Engineer: The target is a single-stranded DNA-binding protein from Clostridia: MFVNKVVILGRLTKDPELRVTQNNVPVTSFTVAVNRRFDKDNADFISCIAWRKTAEFVAKYFNKGDMISLAGSLQTGKYEKDGQVHYTTDVNVEEVYFTGSKTETTEIEKHNDIDADMSGFMPMPNDDDLPF

The starting binder is a nanobody: QVQLQESGGGLVQAGGSLRLSCAASRSISSFMATNWYRQPPGMQRELVATIFFNGRTKYADSVKGRFTISRDRARNTVYLQMNSLKPEDTGVYYCNAEKYPYGGTDPDNYWGQGTQVTVSS

Computed backbone of the complex, before any changes:
Amino acid sequence: MFVNKVVILGRLTKDPELRVTQNNVPVTSFTVAVNRRFDKDNADFISCIAWRKTAEFVAKYFNKGDMISLAGSLQTGKYEKDGQVHYTTDVNVEEVYFTGSKTETTEIEKHNDIDADMSGFMPMPNDDDLPF
Amino acid sequence: QVQLQESGGGLVQAGGSLRLSCAASRSISSFMATNWYRQPPGMQRELVATIFFNGRTKYADSVKGRFTISRDRARNTVYLQMNSLKPEDTGVYYCNAEKYPYGGTDPDNYWGQGTQVTVSS
């Protein structure tokens, strides 16, 4: 029995770019800035990687500065360059949650987007529509 | 269930303007994107304009500089302002919303019934 789960909420540091592998597998790498709870002048920069439909979703809809809520698992790795071993830690993104568009609106108009206020860290069912 | 209703179509002379509206039964802030498509007579439906959840917009080359997509979250409405209309812009215009349970799933697409735009020469 194994548990490896990460949940983060933060902002993208730059526009994500969609790439394809030699086997036509979509992939995107991006960094999420997460503010520290007790040190608001500093953030953690979390390396994330998404594959397939999740990669396409992130690359299609998200841009630099957007809030993103996601869950995944930590993946460690290493590579050798110039005779030195470098260790990596990435979040393998499994789910991305939509938080709505609050961050780009003026404060005067926010109170009328009631459904968006409920979309934070949860999967959003399609307004009671379960097509399956 | 999301319901979309287009309005604002009609007959207009070349060079004129129309503004289309797409009213949604649910908050448009829940959509990852809202699109305007058009179907010219006897042709396939084509994408005209998109507004994304973050406010970014995209346009088909044939309408750049003439059409503007916008939204009003308080009224749950997305607009398409169409200026300098040409006979080639004639068609049925459809509103489409892209909504996901969460990223990495299959999207749900919702369509309006369409509104006719006719541009006379």

How does it sit on the target?

Analyst: The structures and outcomes here are model predictions, so experiments could show something different. Numbering is sequential along each chain, without an antibody scheme.

Binder M32 in CDR1, F52 and F53 in CDR2, and Y100 in CDR3 gather on an aromatic patch made of target F57, Y61, F62 and F98. Around it, binder N54 and R56 form hydrogen bonds, while binder E98 and D106 make salt bridges to target K60 and K53, respectively.

Engineer: If the binder carries Y100Q, does it hold the target more firmly?

Analyst: Yes, more firmly in the predictions, and this becomes the baseline. The tyrosine lies against target F57 and Y61 and hydrogen-bonds to Y61. Glutamine keeps the F57 contact and bonds to the backbone of target V96 and F98. The binder shifts: its F53 reaches target D66 and its T105 meets target T54 and F57, while its Y102 leaves target E95 and its G103 loses a backbone bond to V96. An amide both donates and accepts hydrogen bonds, which probably suits this stretch of backbone.

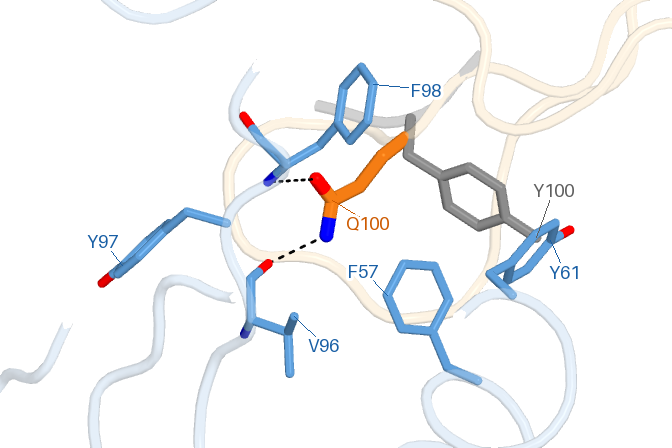
Y100Q with target F57, Y61, V96 and F98, showing the old side chain in gray, the new in orange and target residues in blue. Dashes in these pictures mark polar contacts in a single prediction; the description keeps to bonds found in a majority of the models.

Engineer: I need a binder at least as good as the baseline. Does a design with S29Y, N54L and Q100W clear that bar?

Analyst: No, it is predicted to fall far short. In CDR1, Y29 finds target E104. But leucine cannot make N54's hydrogen bonds to target N63 and D66, and tryptophan drops Q100's bonds to the target backbone. The binder moves, its M32 and F53 lose part of the aromatic patch, and its D106 nears the like-charged target E56. The lost bonds plausibly matter, though no single change can be blamed.

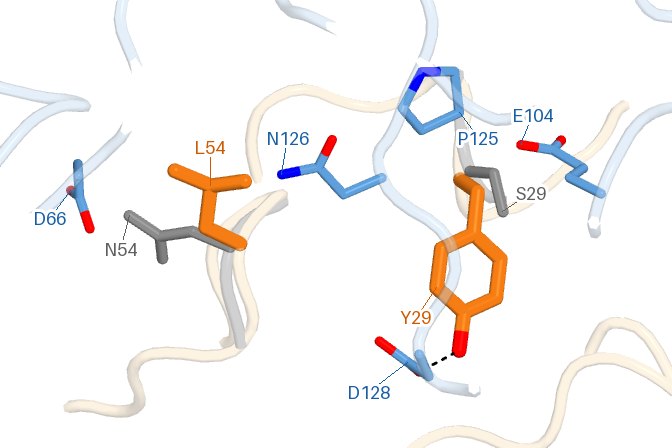
N54L and S29Y with target residues including D66 and E104, the old binder laid onto the new pose.

Engineer: Could S29T give the binder a tighter hold?

Analyst: No, the computed hold stays similar, so S29 remains. Serine only grazes target F98, whereas threonine comes with a hydrogen bond to target S101. That bond joins the two backbones and brings no evident benefit.

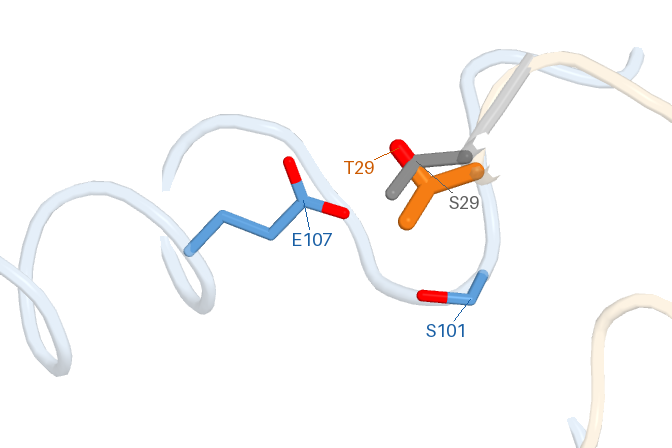
S29T with target S101 and E107, the old binder laid onto the new pose.

Engineer: Is the combination of S27P, F52M and R56Y harmful or helpful?

Analyst: Very harmful, the predictions suggest, and it is dropped. Position 27 in CDR1 has no lasting target contact either way, and methionine at 52 still meets target Y61. Tyrosine at 56 in CDR2 rests on target N63 but lacks arginine's hydrogen bonds to N63 and the K60 backbone. As the pose shifts, binder T105 also leaves target T54. The missing bonds may be responsible, or proline may distort CDR1; this design cannot separate them.

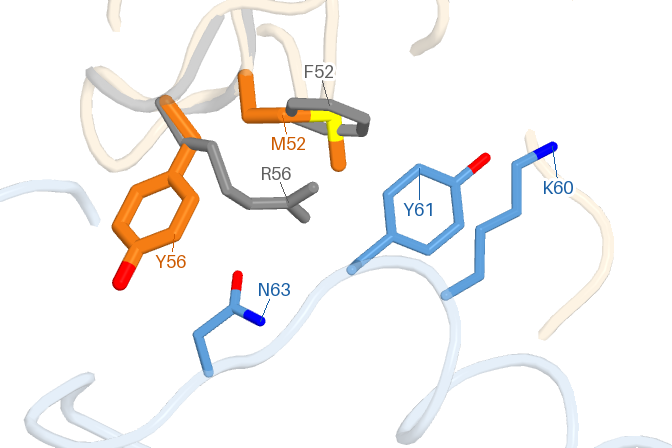
R56Y and F52M with target K60, Y61 and N63, the old binder laid onto the new pose.

Engineer: Evaluate the effect of M32L on affinity.

Analyst: Predicted affinity increases, and L32 joins the baseline. Methionine touches target F57, Y61, F62 and F98. Leucine keeps all but F62, and the binder settles so that its T105 also meets target K53. A branched, less flexible hydrophobic side chain may fit the aromatic patch at a lower cost in lost motion, even though it reaches less of it.

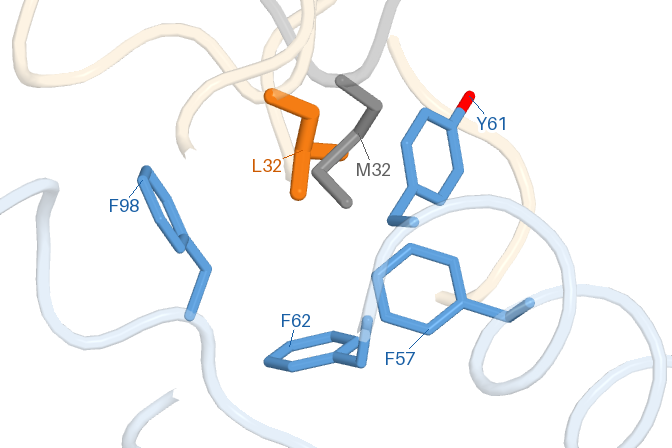
M32L with target F57, Y61, F62 and F98.

Engineer: Where does a design with S29L, L32R and F52L stand relative to the baseline?

Analyst: Far behind in predicted binding, so the baseline stays. No reliable pose emerges, which leaves the new contacts unknown. In the baseline, S29 only brushes the target, L32 sits among its aromatic rings and F52 leans on target Y61. Burying a charged arginine in that patch is a likely problem, but the other changes could contribute.

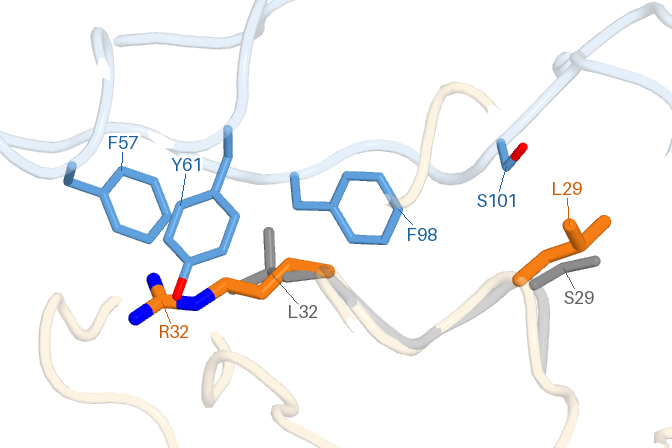
L32R and S29L with target F57, Y61, F98 and S101, the variant laid onto the earlier design's pose.

Engineer: With F53W, does the binder hold on more firmly?

Analyst: No, about as firmly as before in the predictions, so this design is set aside. Phenylalanine contacts target Y61, F62, D66 and F98. In a shifted pose, tryptophan keeps the last three and exchanges packing against Y61 for a hydrogen bond to its backbone, something the indole NH allows. The exchange seems roughly even.

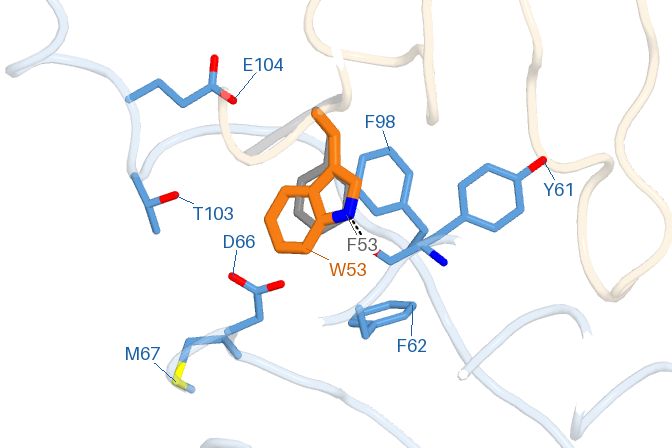
F53W with target Y61, F62, D66 and F98, the old binder laid onto the new pose.

Engineer: Does G103F at least match the baseline?

Analyst: No, its predicted binding falls short, and glycine stays. This CDR3 glycine skims target V96 and Y97, while phenylalanine finds no stable contact and the pose moves. The loop may need glycine's small size or backbone freedom, and the ring gains nothing in return.

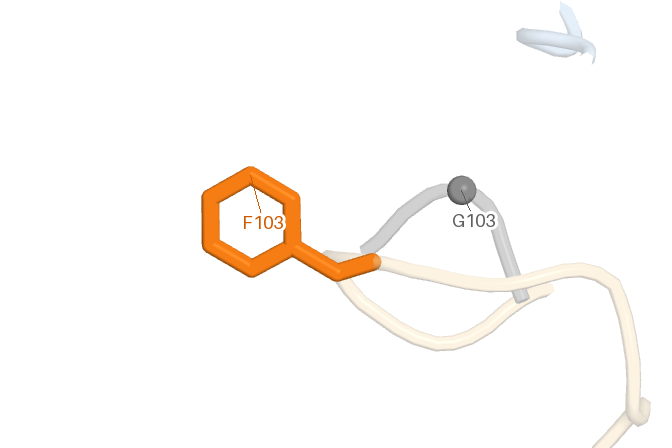
G103F, the old binder laid onto the new pose, with no target residue close enough to draw.

Engineer: Could F53Q tighten the hold?

Analyst: No, the modelled hold is looser, and the change is dropped. Glutamine keeps only target F98 as the binder shifts. Packing against target Y61, F62 and D66 disappears, along with a bond from the binder backbone to target S101. Since phenylalanine and tryptophan fare alike, this site probably favors a broad aromatic face.

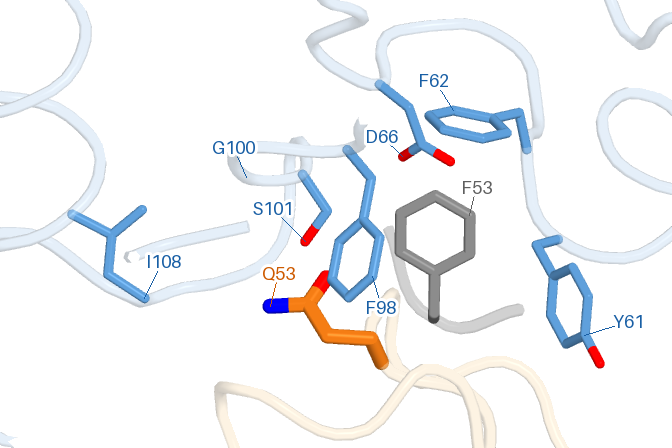
F53Q with target Y61, F62, D66, F98 and S101.

Engineer: Is G104T harmful or helpful?

Analyst: Neither, by the predictions, so the baseline stands. Glycine at this CDR3 position grazes target F57, and threonine grazes V96 as well. The pose adjusts, bringing binder Y102 onto target Y97, but binder F53 loses its backbone bond to target S101 and binder D106 its salt bridge to K53. The gain and losses may cancel.

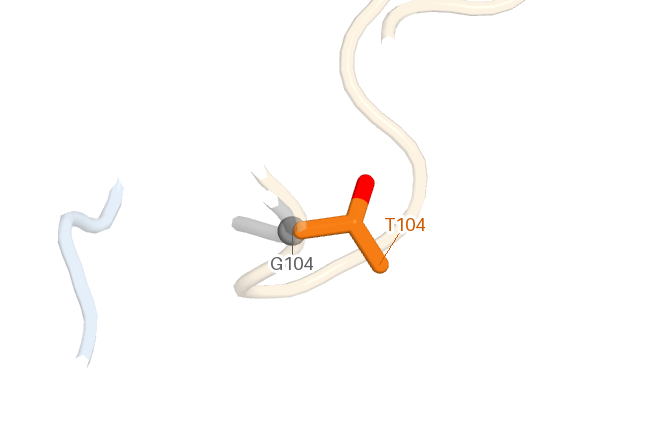
G104T, with no target residue close enough to draw.

Engineer: What do F53W, G104S and T105V together do to affinity?

Analyst: Computed affinity increases, and all three enter the baseline. Binder W53 hydrogen-bonds to the backbone of target Y61 and spreads over F62, D66, F98, G100 and S101, giving up phenylalanine's Y61 packing and the backbone bond to S101. Serine, like glycine, only brushes target F57. In CDR3, V105 covers the same target K53, T54 and F57 as threonine, and binder Y102 gains target Y97.

Valine replaces a hydroxyl with a methyl, which may suit that helix face. F53W alone makes little difference, so the gain presumably needs one or both CDR3 changes, but neither is isolated.

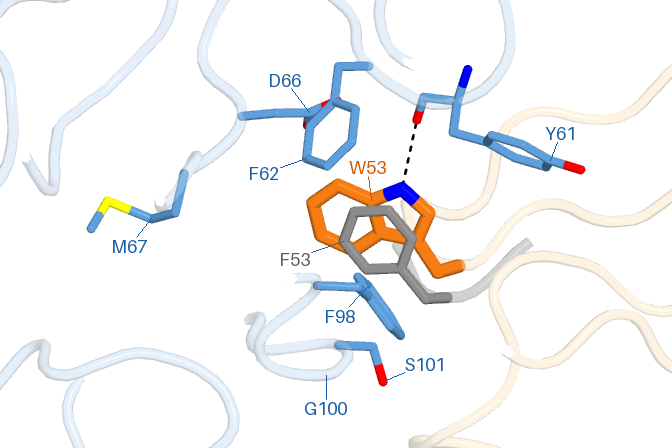
F53W with target Y61, F62, D66, F98, G100 and S101.

Engineer: Where does D108N stand against the baseline?

Analyst: Level with it in predicted binding, so D108 stays. Neither residue makes a persistent target contact from this part of CDR3, which probably explains why removing the charge matters little.

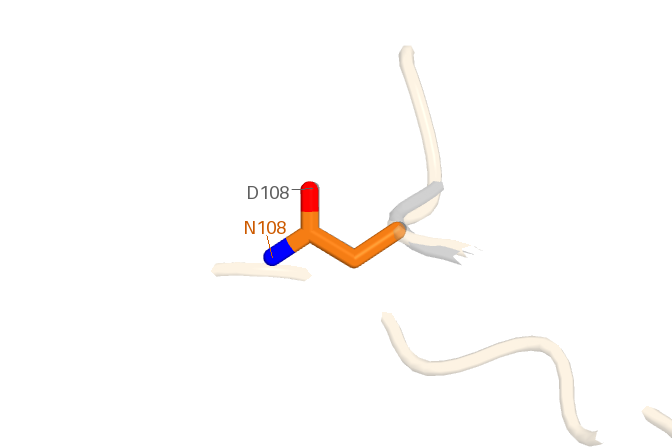
D108N, the old binder laid onto the new pose, with no target residue close enough to draw.

Engineer: If the binder has P107V, is its grip firmer?

Analyst: No, it is expected to be about as firm, and proline remains. Both residues lie against target F57 and Y61 from CDR3. A small nonpolar side chain seems sufficient here, with or without proline's ring.

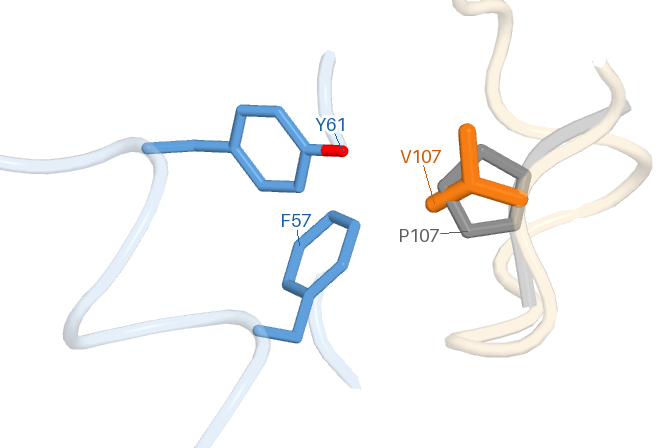
P107V with target F57 and Y61.

Engineer: I need to equal the baseline at least. Does S104T clear that bar?

Analyst: Yes, it matches the baseline in the predictions, without replacing it. Serine lightly touches target F57, and threonine adds a faint contact with V96 as the pose shifts. The extra methyl apparently buries too little surface to matter.

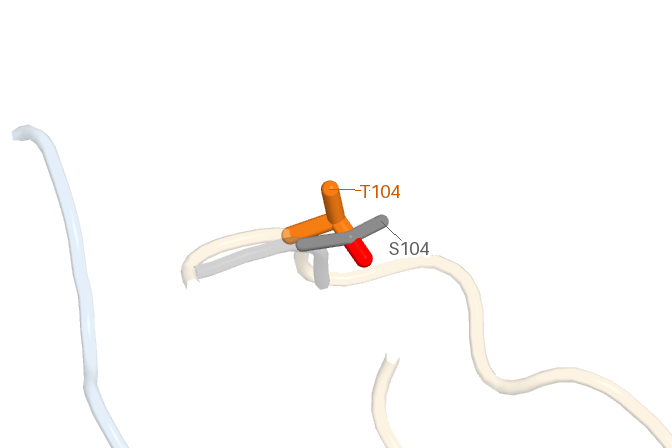
S104T, the old binder laid onto the new pose, with no target residue close enough to draw.

Engineer: Could S30I give a tighter hold?

Analyst: No, the predicted hold stays similar, and S30 is kept. Both side chains just reach target F98 from CDR1, so the added hydrophobic bulk seems to go unused. Binder F52 picks up target K60, without a discernible benefit.

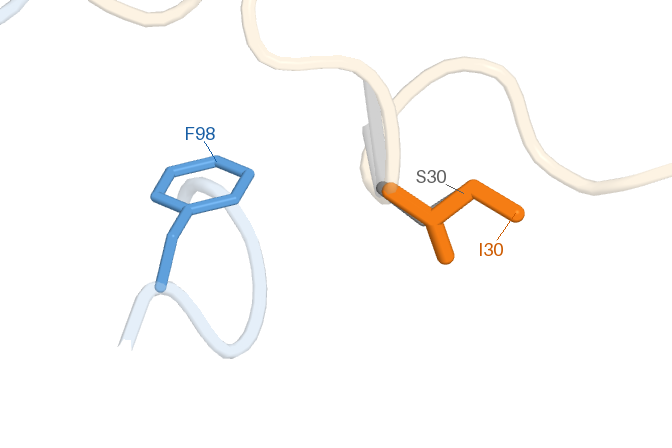
S30I with target F98, the old binder laid onto the new pose.

Engineer: Does S104L help or harm?

Analyst: Neither, as modelled, so serine stays. The pose shifts, but leucine only skims target F57, as serine does. This position appears to sit at the rim of the interface, where size and polarity count for little.

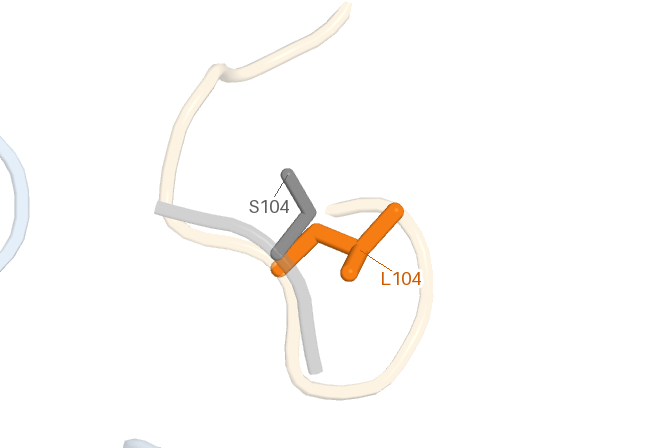
S104L, with no target residue close enough to draw.

Engineer: Evaluate the effect of D106E on affinity.

Analyst: There is no discernible effect on predicted affinity, and D106 stays. This CDR3 aspartate lies against target K53 and forms a salt bridge with it. The longer glutamate hardly meets K53 in the shifted pose. The contacts don't explain why that costs nothing, though exposed salt bridges often contribute little.

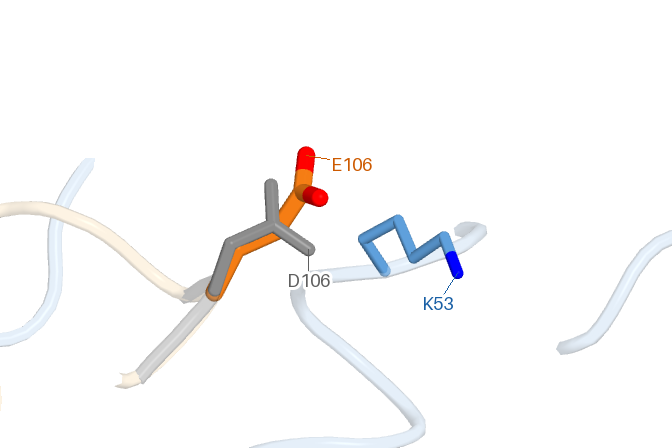
D106E with target K53, the old binder laid onto the new pose.

Engineer: Which design is best overall?

Analyst: The one carrying M32L, F53W, Y100Q, G104S and T105V. It is predicted to bind far better than the start, with a confidently modelled interface. Its sequence is: QVQLQESGGGLVQAGGSLRLSCAASRSISSFLATNWYRQPPGMQRELVATIFWNGRTKYADSVKGRFTISRDRARNTVYLQMNSLKPEDTGVYYCNAEKQPYGSVDPDNYWGQGTQVTVSS

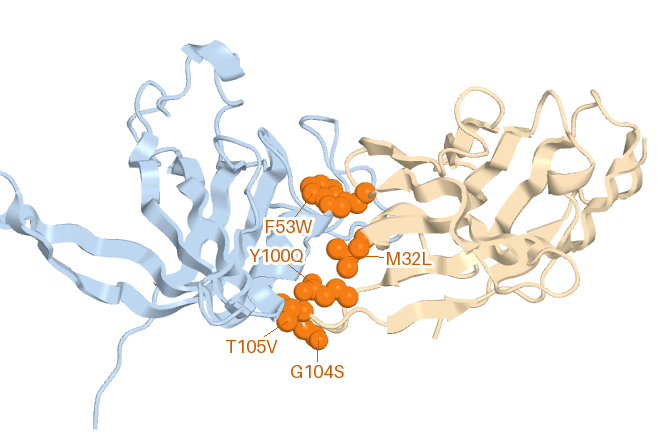
The whole final complex, with the target in pale blue, the binder in pale orange and side chains that differ from the start as orange spheres.

Engineer: What does this target want from a binder?

Analyst: The predictions favor nonpolar cover over target F57, Y61, F62 and F98, bordered by hydrogen bonds. On the binder, that means leucine at 32, a large aromatic at 53, and glutamine at 100 to reach the backbone of target V96 and F98. Proline or valine serves at binder 107. Valine at 105 fits against the target helix, though its support comes only from a combined change.

The favored design also keeps binder F52 on target Y61, binder N54 and R56 bonding around target N63, and binder E98 paired with target K60, although their individual worth is untested. Binder positions 30, 104, 106 and 108 tolerate the replacements tried.

The predictions argue against glutamine at binder 53 and a bulky ring at 103. Less certainly, since the evidence comes from combined changes, they also disfavor a charge at 32 and side chains that give up the hydrogen bonds at 54, 56 and 100.